Designing a minibinder against S-adenosylmethionine decarboxylase

An exposed protein strand offers backbone hydrogen bonds to almost any strand that lies alongside it, so a binder must use its side chains to pick out one pairing over another. That is the problem at this site on S-adenosylmethionine decarboxylase from Schwartzia succinivorans, where the strands mix greasy side chains with positively charged arginines and lysines. All the structures here, and the effects of all the mutations, are computed rather than measured.

Target sequence: MDKIVARHLAVDMYGCKPETLEDGVTLRTSLPALLEHAGFHILSAKIQALDETHTAILIILHEGHFSLHMYSNISYVAADLFLCVEGAAPEKLLQNVRSLFHPEKFRTTYLRRGDFTSTTDLKPKVKTRVAPLRRIHNTGAKVIRLLAHRHR

Starting binder, 71 residues: SLIYLVGDLLIIIDISKDDDGNRVLTVIIKNKDGDELFNETFIYDSDADSVDVEIVLDEDGEILSVTITVQ

Backbone model:
């Protein structure tokens, strides 16, 4: 059994354009339309203001779920995409979401959920550098940073 | 393509352009037996100043996370 249950993408958007964070139409209309355009199938959605500068939307999809939190006072948007259908492709949705909020910085972290593969006791050691690799000495975890810079 | 060997992992990073001029980043990670442990594609505008890839492994060499940052 070498399959995982789901792919989870955690998205951070910093420096979003303020006008995109002030309008409930963005969450009620624009975001659901982008999900459908990217091939996702919405089953239900709920928008909730948590305070004057913090609004959330939770969307149940056939393919999993999408959630998003807008923090308008700090121009920050956090999103989660949980994909439990094999072959679901997030890349167009992520491109569309980035275009919706116009962030200065867009960070996506990919996690594997429900990994039922065999336990391994390999003891890997980071020995190769292409750009300055950071070795973070902590209990059992290693960080490898590979830089693919664009100059243009 | 960029190819890195980190411990027993083979890491392949490819950046190409699609017909619309977008950058297409593909990150593939394989173990020493050739098994594909990770394969994701990320599309971003060609006018981005930078793109970074960060991979976090546990002590057993399993992938904890892969983070792509565009700025």
């Amino acid at each position: 059994m070498d399959k995982i249950v789901a792919r989870h993408l955690a998205v951070d958007m910093y420096g979003c354009k303020p006008e995109t964070l002030e309008d409930g139409v963005t969450l009620r209309t624009s975001l659901p339309a982008l999900l459908e355009h990217a091939g996702f199938h919405i089953l239900s959605a709920k928008i909730q203001a948590l305070d004057e500068t913090h609004t959330a939307i939770l969307i149940i999809l056939h393919e999993g779920h999408f959630s998003l939190h807008m923090y308008s006072n700090i121009s920050y948007v956090a999103a989660d995409l949980f994909l439990c259908v094999e072959g679901a492709a997030p890349e167009k949705l992520l491109q569309n979401v980035r275009s919706l909020f116009h962030p200065e910085k867009f960070r996506t972290t990919y996690l594997r959920r429900g990994d039922f593969t065999s336990t391994t006791d390999l003891k890997p050691k980071v020995k190769t550098r292409v750009a300055p690799l950071r070795r973070i000495h902590n209990t059992g975890a290693k960080v490898i940073r590979l830089l693919a810079h664009r100059h243009r | 393509s960029l190819i890195y060997l980190v411990g027993d992992l083979l890491i392949i990073i490819d950046i190409s352009k699609d017909d619309d001029g977008n950058r297409v980043l593909t990150v593939i990670i394989k173990n020493k037996d050739g098994d594909e442990l990770f394969n994701e594609t990320f599309i971003y505008d060609s006018d981005a100043d930078s793109v970074d890839v960060e991979i976090v492994l546990d002590e057993d060499g399993e992938i904890l996370s892969v983070t792509i940052t565009v700025q």

In the starting model, binder strand 5 pairs with the target from Lys142 to Ala148, and strand 6 pairs with the target from Phe106 to Tyr110. Binder strand 4 lays its side chains against the target's Tyr110 and the helix carrying Leu94. Each trial mutates the incumbent, the best binder so far, and is compared with it.

Trial 1. What does Phe38Tyr, in strand 4, do?

Prediction: The modelled interaction gets far weaker, and the incumbent stays. Either ring rests against the target's Tyr110, but with tyrosine the binder shifts position. Its Phe42 leaves the target's Leu94 and Phe106 for Thr108, and its Ile68 loses contact with Tyr110. The added hydroxyl may be hard to accommodate in the original arrangement.

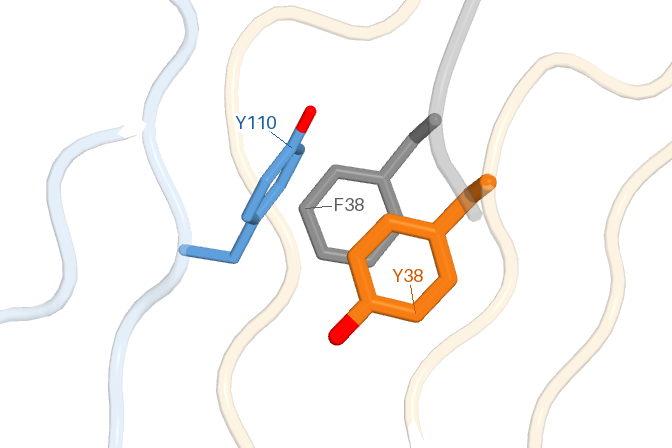
Phe38Tyr beside target Tyr110, with the old side chain in gray, the new one in orange and the target's residues in blue. Here and below, any dashes link polar atoms that lie close in one sampled model; a bond that most other predictions lack is treated as absent in the text.

Trial 2. How does Glu40Tyr, further along strand 4, fare?

Prediction: It brings a large predicted loss and is dropped. Glutamate forms a salt bridge with the target's Arg7 and lies against Tyr110, whereas tyrosine touches the target's Leu9. Binder Ile68 also comes away from Tyr110. A new greasy contact seems a poor exchange for the charge pair and the packing around it.

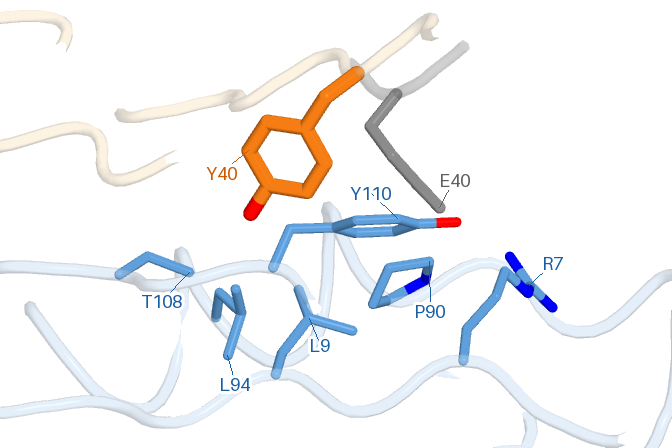
Glu40Tyr among target residues including Arg7, Leu9 and Tyr110.

Trial 3. What follows from Phe42Gln, also in strand 4?

Prediction: The variant is predicted to bind better and becomes the incumbent. Phenylalanine sits against the target's Leu94 and Phe106. Glutamine keeps the Leu94 contact and hydrogen-bonds to the target's Thr108 and Tyr110, which suggests that an amide satisfies polar groups that a plain ring cannot. Nearby, binder Tyr44 now meets target Arg98, though binder Glu40 sits close to the like charge of target Glu91.

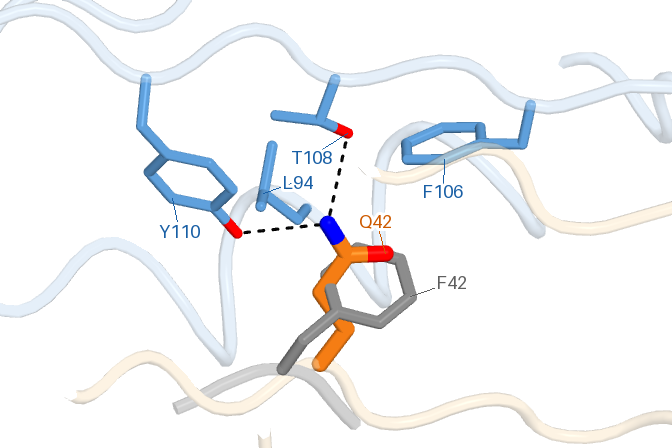
Phe42Gln with target Leu94, Phe106, Thr108 and Tyr110.

Trial 4. What is the effect of Val70Ile, near the end of strand 6?

Prediction: This is a predicted gain, and Ile70 is carried forward. Both residues make the same backbone hydrogen bond with the target's Phe106, and binder Ser65 loses its contact with target Leu111. Isoleucine keeps the branched shape that suits a strand and may fill the space better, but the contact changes do not explain the gain.

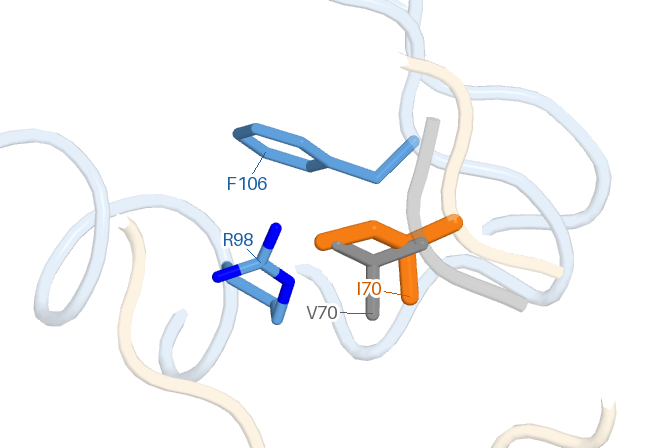
Val70Ile with target Arg98 and Phe106.

Trial 5. What happens with Arg23Asn, in strand 3?

Prediction: Predicted binding is about the same, so Arg23 stays. Arginine only grazes the target's His151, and asparagine is similarly marginal at Arg150. A salt bridge from binder Asp49 to target Arg150 disappears at no evident cost.

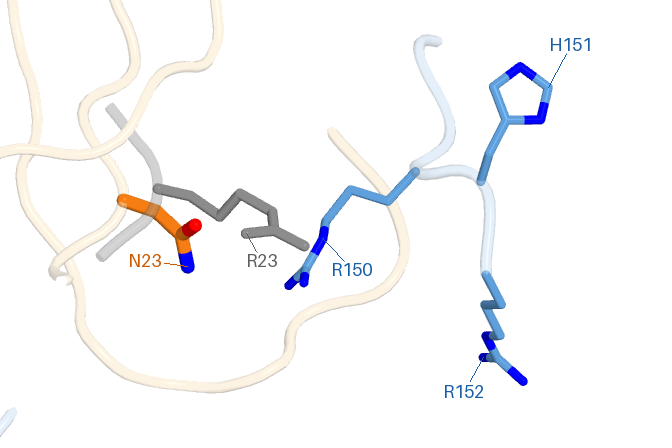
Arg23Asn with target Arg150, His151 and Arg152.

Trial 6. How does the loop mutation Gly7Asp turn out?

Prediction: The modelled interaction hardly changes, and the mutation is not kept. Glycine has no lasting contact with the target, and aspartate merely brushes its Lys142 and Ile144. Placing an acid near a lysine does not by itself make a salt bridge.

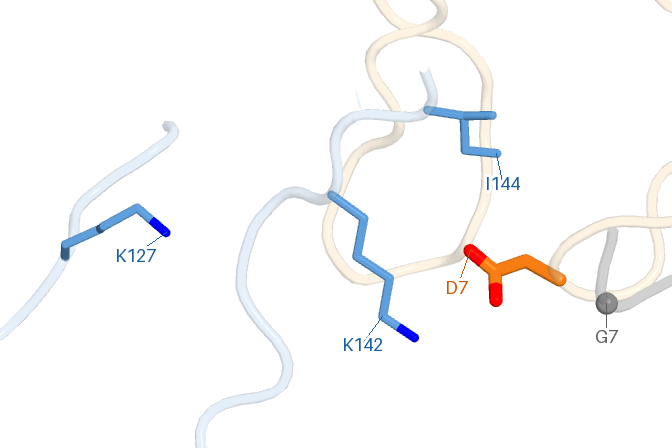
Gly7Asp with target Lys127, Lys142 and Ile144.

Trial 7. What comes of Ser50Asp, early in strand 5?

Prediction: There is no clear predicted gain or loss, and the incumbent stands. Aspartate turns serine's faint contact with the target's His149 into a hydrogen bond, and binder Asp49 reaches target Arg152. The new bond may be worth little more than the bonds to water that it replaces.

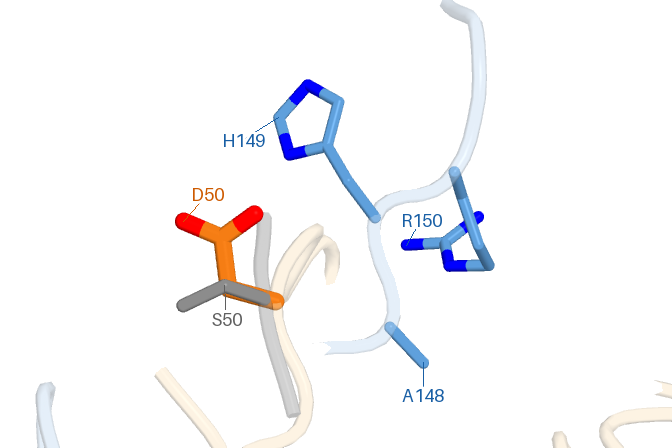
Ser50Asp with target Ala148, His149 and Arg150.

Trial 8. What if Lys32Asn, in a loop, comes with Thr67Asp and Ile68Leu in strand 6?

Prediction: The variant is predicted to bind far worse and is discarded. Position 32 has no stable target contact either way. In the incumbent, Thr67 lies against the target's Arg107 and hydrogen-bonds to Thr109, while Ile68 pairs with the backbone of target Thr108 and rests on Tyr110. In the variant the binder moves: Asp67 forms a salt bridge with target Arg129, Leu68 pairs with target Thr128, and Glu40 loses target Arg7. Strand 6 has changed partners, perhaps because it lost side chains that branch near the backbone and favor strands, but no single mutation can be blamed.

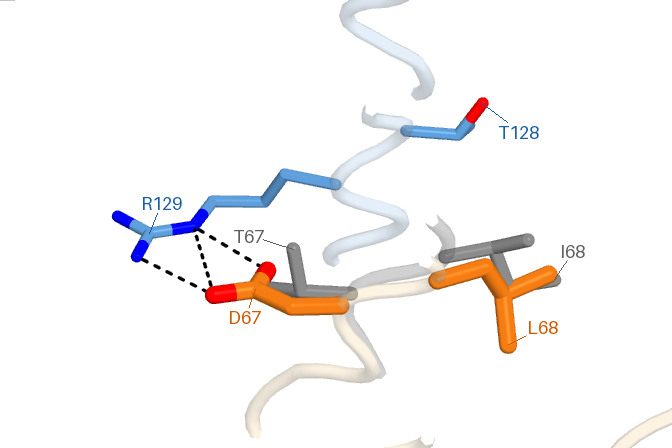
Thr67Asp and Ile68Leu with target Thr128 and Arg129, the old binder laid onto the new pose.

Trial 9. What does Asp52Glu do in strand 5?

Prediction: Modelled binding holds level, and the incumbent is unchanged. Aspartate forms a salt bridge with the target's Arg145, while the longer glutamate only skims Arg145, Leu146 and Leu147. Binder Glu54 takes over the bridge, which may explain the even outcome.

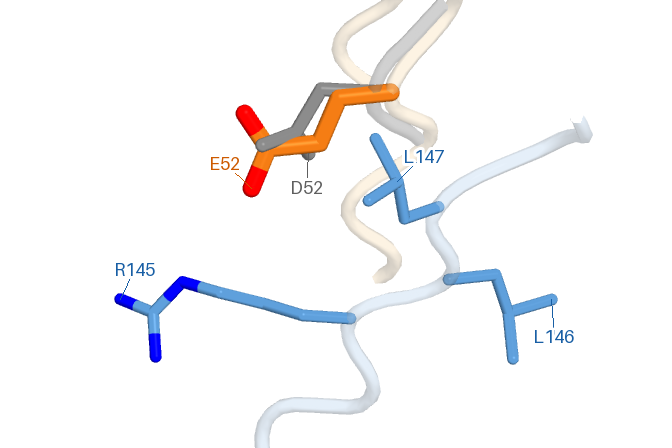
Asp52Glu with target Arg145, Leu146 and Leu147.

Trial 10. How does the loop respond to Gly7Leu?

Prediction: The variant is expected to bind about as well, and glycine stays. Leucine settles against the target's Lys142 and Ile144, where glycine offers no side chain. Since neither this nor aspartate helps, position 7 appears to have little influence.

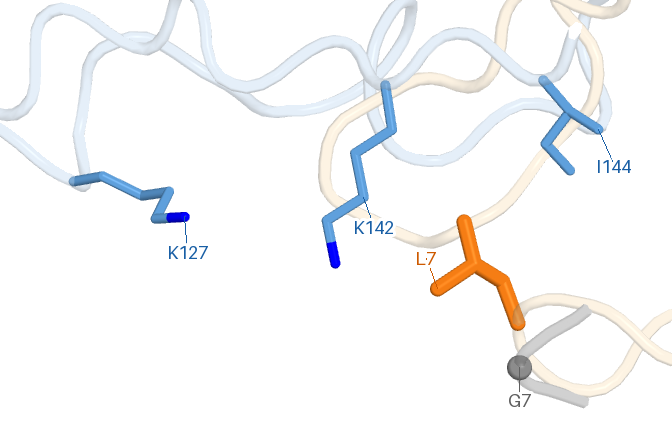
Gly7Leu with target Lys127, Lys142 and Ile144.

Trial 11. What results from combining Leu2His in strand 1, Ser46Asp in a loop and Asp52Glu in strand 5?

Prediction: The modelled interaction gets stronger, and all three mutations enter the incumbent. Histidine touches the target's Ala148 as leucine does. Asp46 forms a salt bridge with target Arg98, where serine has no lasting contact, and Glu52 again cedes target Arg145 to binder Glu54. Binder Tyr4 also gains a hydrogen bond to the backbone of target Leu147. Asp52Glu is neutral alone, so the new charge pair is a plausible contributor, but its effect cannot be separated from the rest.

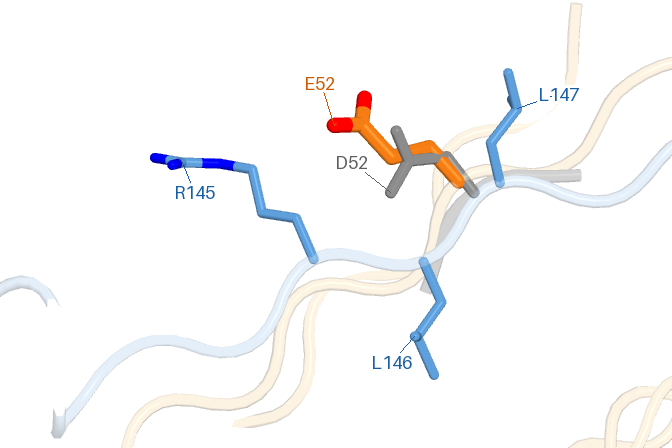
Asp52Glu, one of this trial's mutations, with target Arg145, Leu146 and Leu147.

Trial 12. What is the effect of Arg23Ile, in strand 3?

Prediction: It is a predicted loss, so Arg23 remains. In this incumbent the arginine lies against the target's Arg150 despite their like charges, while isoleucine scarcely reaches it. Binder Ile70 also loses a contact with target Arg98. Asparagine was tolerated in an earlier incumbent, so the position may prefer a polar side chain without needing a positive one.

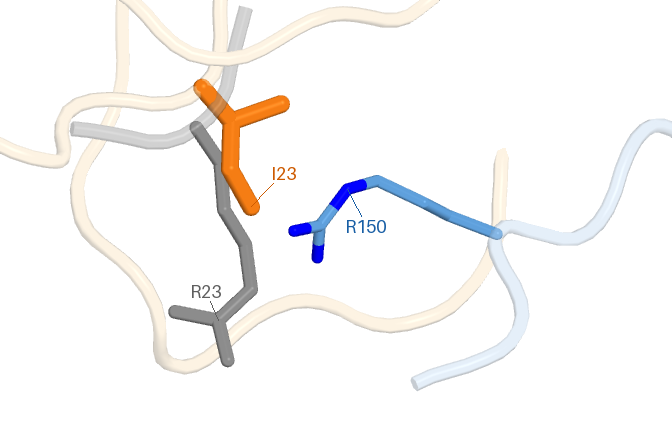
Arg23Ile with target Arg150.

Trial 13. What happens when Ile11Val in strand 2 joins Glu54Trp and Leu57Asp in strand 5?

Prediction: The set is predicted to bind far worse and is rejected. In the incumbent, Ile11 touches the target's Leu146, Glu54 bridges to its Arg145, and Leu57 pairs with the backbone of its Lys142. The variant cannot be placed reliably on the target, so its contacts are unknown, as is each mutation's share of the loss.

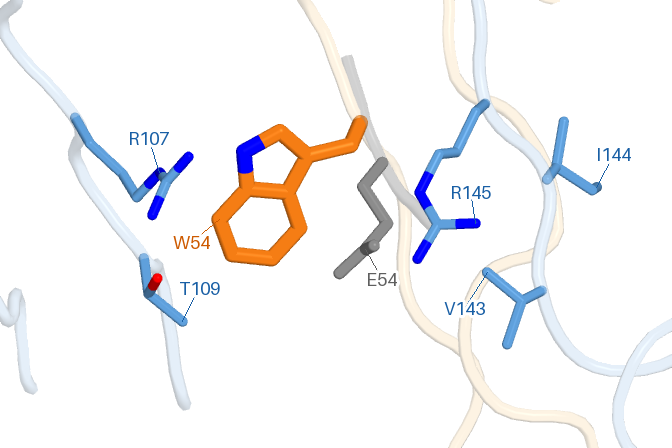
Glu54Trp near target Arg107, Val143 and Arg145, the variant laid onto the earlier design's pose.

Trial 14. How does Glu62Asn, in the loop before strand 6, fare?

Prediction: Computed binding is essentially unchanged, and Glu62 is retained. Glutamate makes no consistent target contact and asparagine only just reaches the target's Ser118, so little is at stake for either.

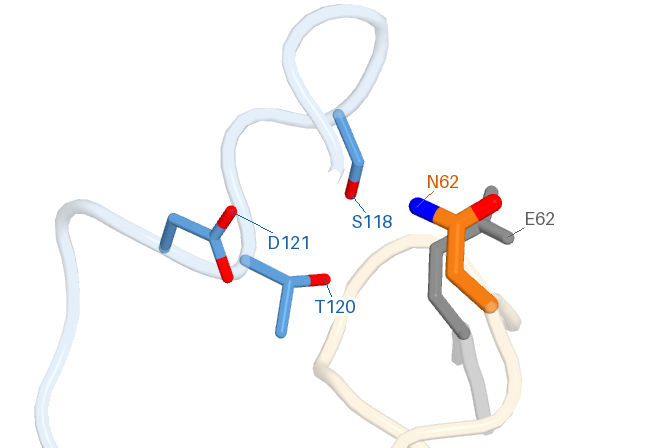
Glu62Asn with target Ser118, Thr120 and Asp121.

Trial 15. What does Glu40Tyr do in strand 4 of the present incumbent?

Prediction: The modelled interaction again gets far weaker, and glutamate stays. Tyrosine trades the target's Arg7 and Tyr110 for Leu9, and binder Gln42 slips from target Leu94 to Phe106. Removing the like charge beside target Glu91 evidently does not compensate. The same result in two backgrounds supports a role for the Arg7 salt bridge, although tyrosine's bulk could also matter.

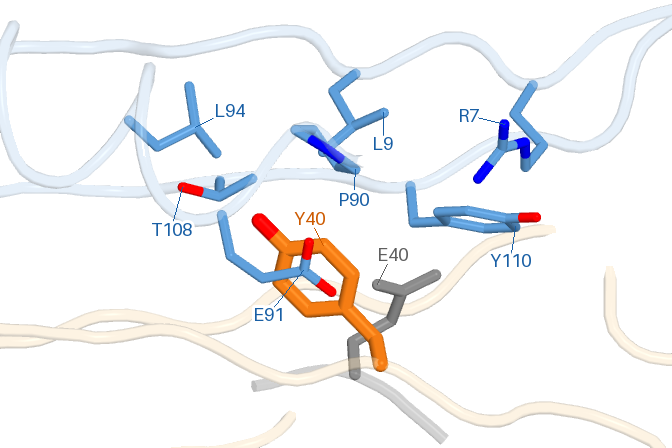
Glu40Tyr among target residues including Arg7, Leu9, Glu91 and Tyr110.

Trial 16. What follows from the charge reversal Glu54Arg, in strand 5?

Prediction: Predicted binding stays about level, and the mutation is not adopted. Arginine gives up the salt bridge to the target's Arg145 and approaches its positive Arg107, yet lies against Val143 and Arg145 as glutamate does. Packing by a long side chain may matter more here than charge, or new contacts, such as a hydrogen bond from binder Asp60 to target Thr120, may offset the cost.

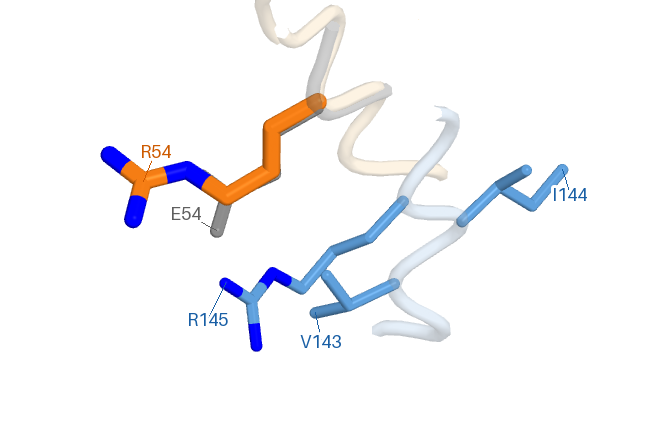
Glu54Arg with target Val143, Ile144 and Arg145.

Trial 17. What comes of the loop mutation Glu59Asp?

Prediction: The modelled interaction is much the same, and the incumbent holds. Glutamate only brushes the target's Lys125 and Lys142, so the shorter aspartate, which has no stable contact, probably gives up little.

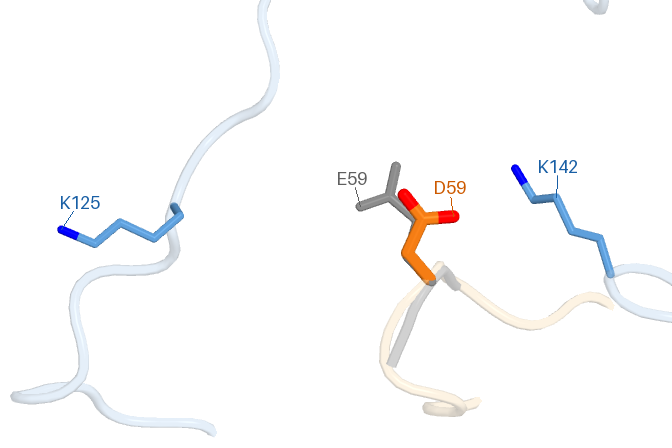
Glu59Asp with target Lys125 and Lys142.

Trial 18. How do Tyr44Glu, Val53Tyr and Ile70Gln, in strands 4, 5 and 6, act together?

Prediction: They give a large predicted loss, and none is kept. Tyr44 and Ile70 both rest against the target's Arg98, and neither replacement does; Glu44 instead forms a salt bridge with target Arg150. Positions 53 and 70 keep their backbone bonds to target Leu146 and Phe106, but Tyr53 now lies against Leu146 while binder Ile13 loses it. Disturbed packing around Arg98 or Leu146 could be responsible, though the mutations are not tested separately.

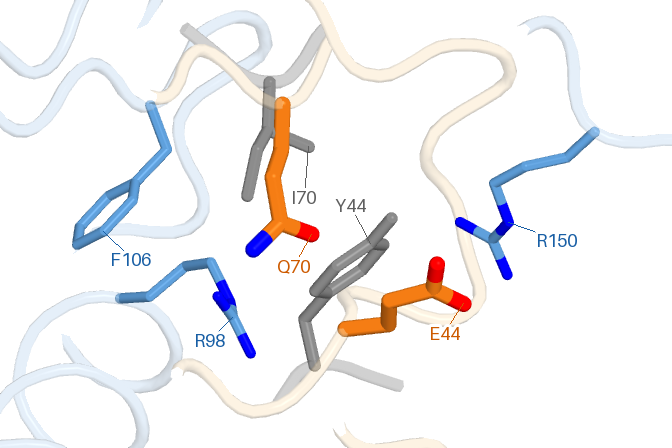
Ile70Gln and Tyr44Glu with target Arg98, Phe106 and Arg150.

The best design is the incumbent from trial 11. It carries Leu2His, Phe42Gln, Ser46Asp, Asp52Glu and Val70Ile, has a confidently modelled interface, and is predicted to bind far better than the starting binder.

Final binder: SHIYLVGDLLIIIDISKDDDGNRVLTVIIKNKDGDELFNETQIYDDDADSVEVEIVLDEDGEILSVTITIQ

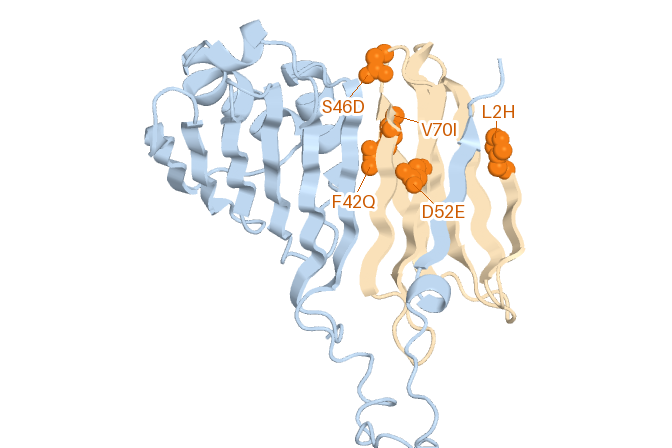
The whole final complex, with the target in pale blue, the binder in pale orange and the side chains that differ from the start as orange spheres.

The predictions favor a binder that pairs with both target strands: backbone at positions 51, 53, 55 and 57 along the target's Lys142 to Ala148, and at 66, 68 and 70 along its Phe106 to Tyr110. Binder Tyr4, Val6, Ile11 and Ile13 give the target's Ile144 and Leu146 a hydrophobic cover. Strand 6 does best with side chains branched near the backbone, namely Thr67, Ile68 and Ile70, though only the last is tested alone.

On binder strand 4, the predictions favor a plain aromatic ring at 38 against target Tyr110, an acid at 40 for target Arg7, and an amide at 42 for target Thr108 and Tyr110. The best design also surrounds target Arg98 with Tyr44, Asp46 and Ile70, and keeps position 23 polar. The changes to avoid are tyrosine at 38 or 40, isoleucine at 23, and the tested combinations that put aspartate, glutamine or bulky rings into the pairing strands. Extra contacts from binder positions 7, 50 and 62 bring no predicted benefit.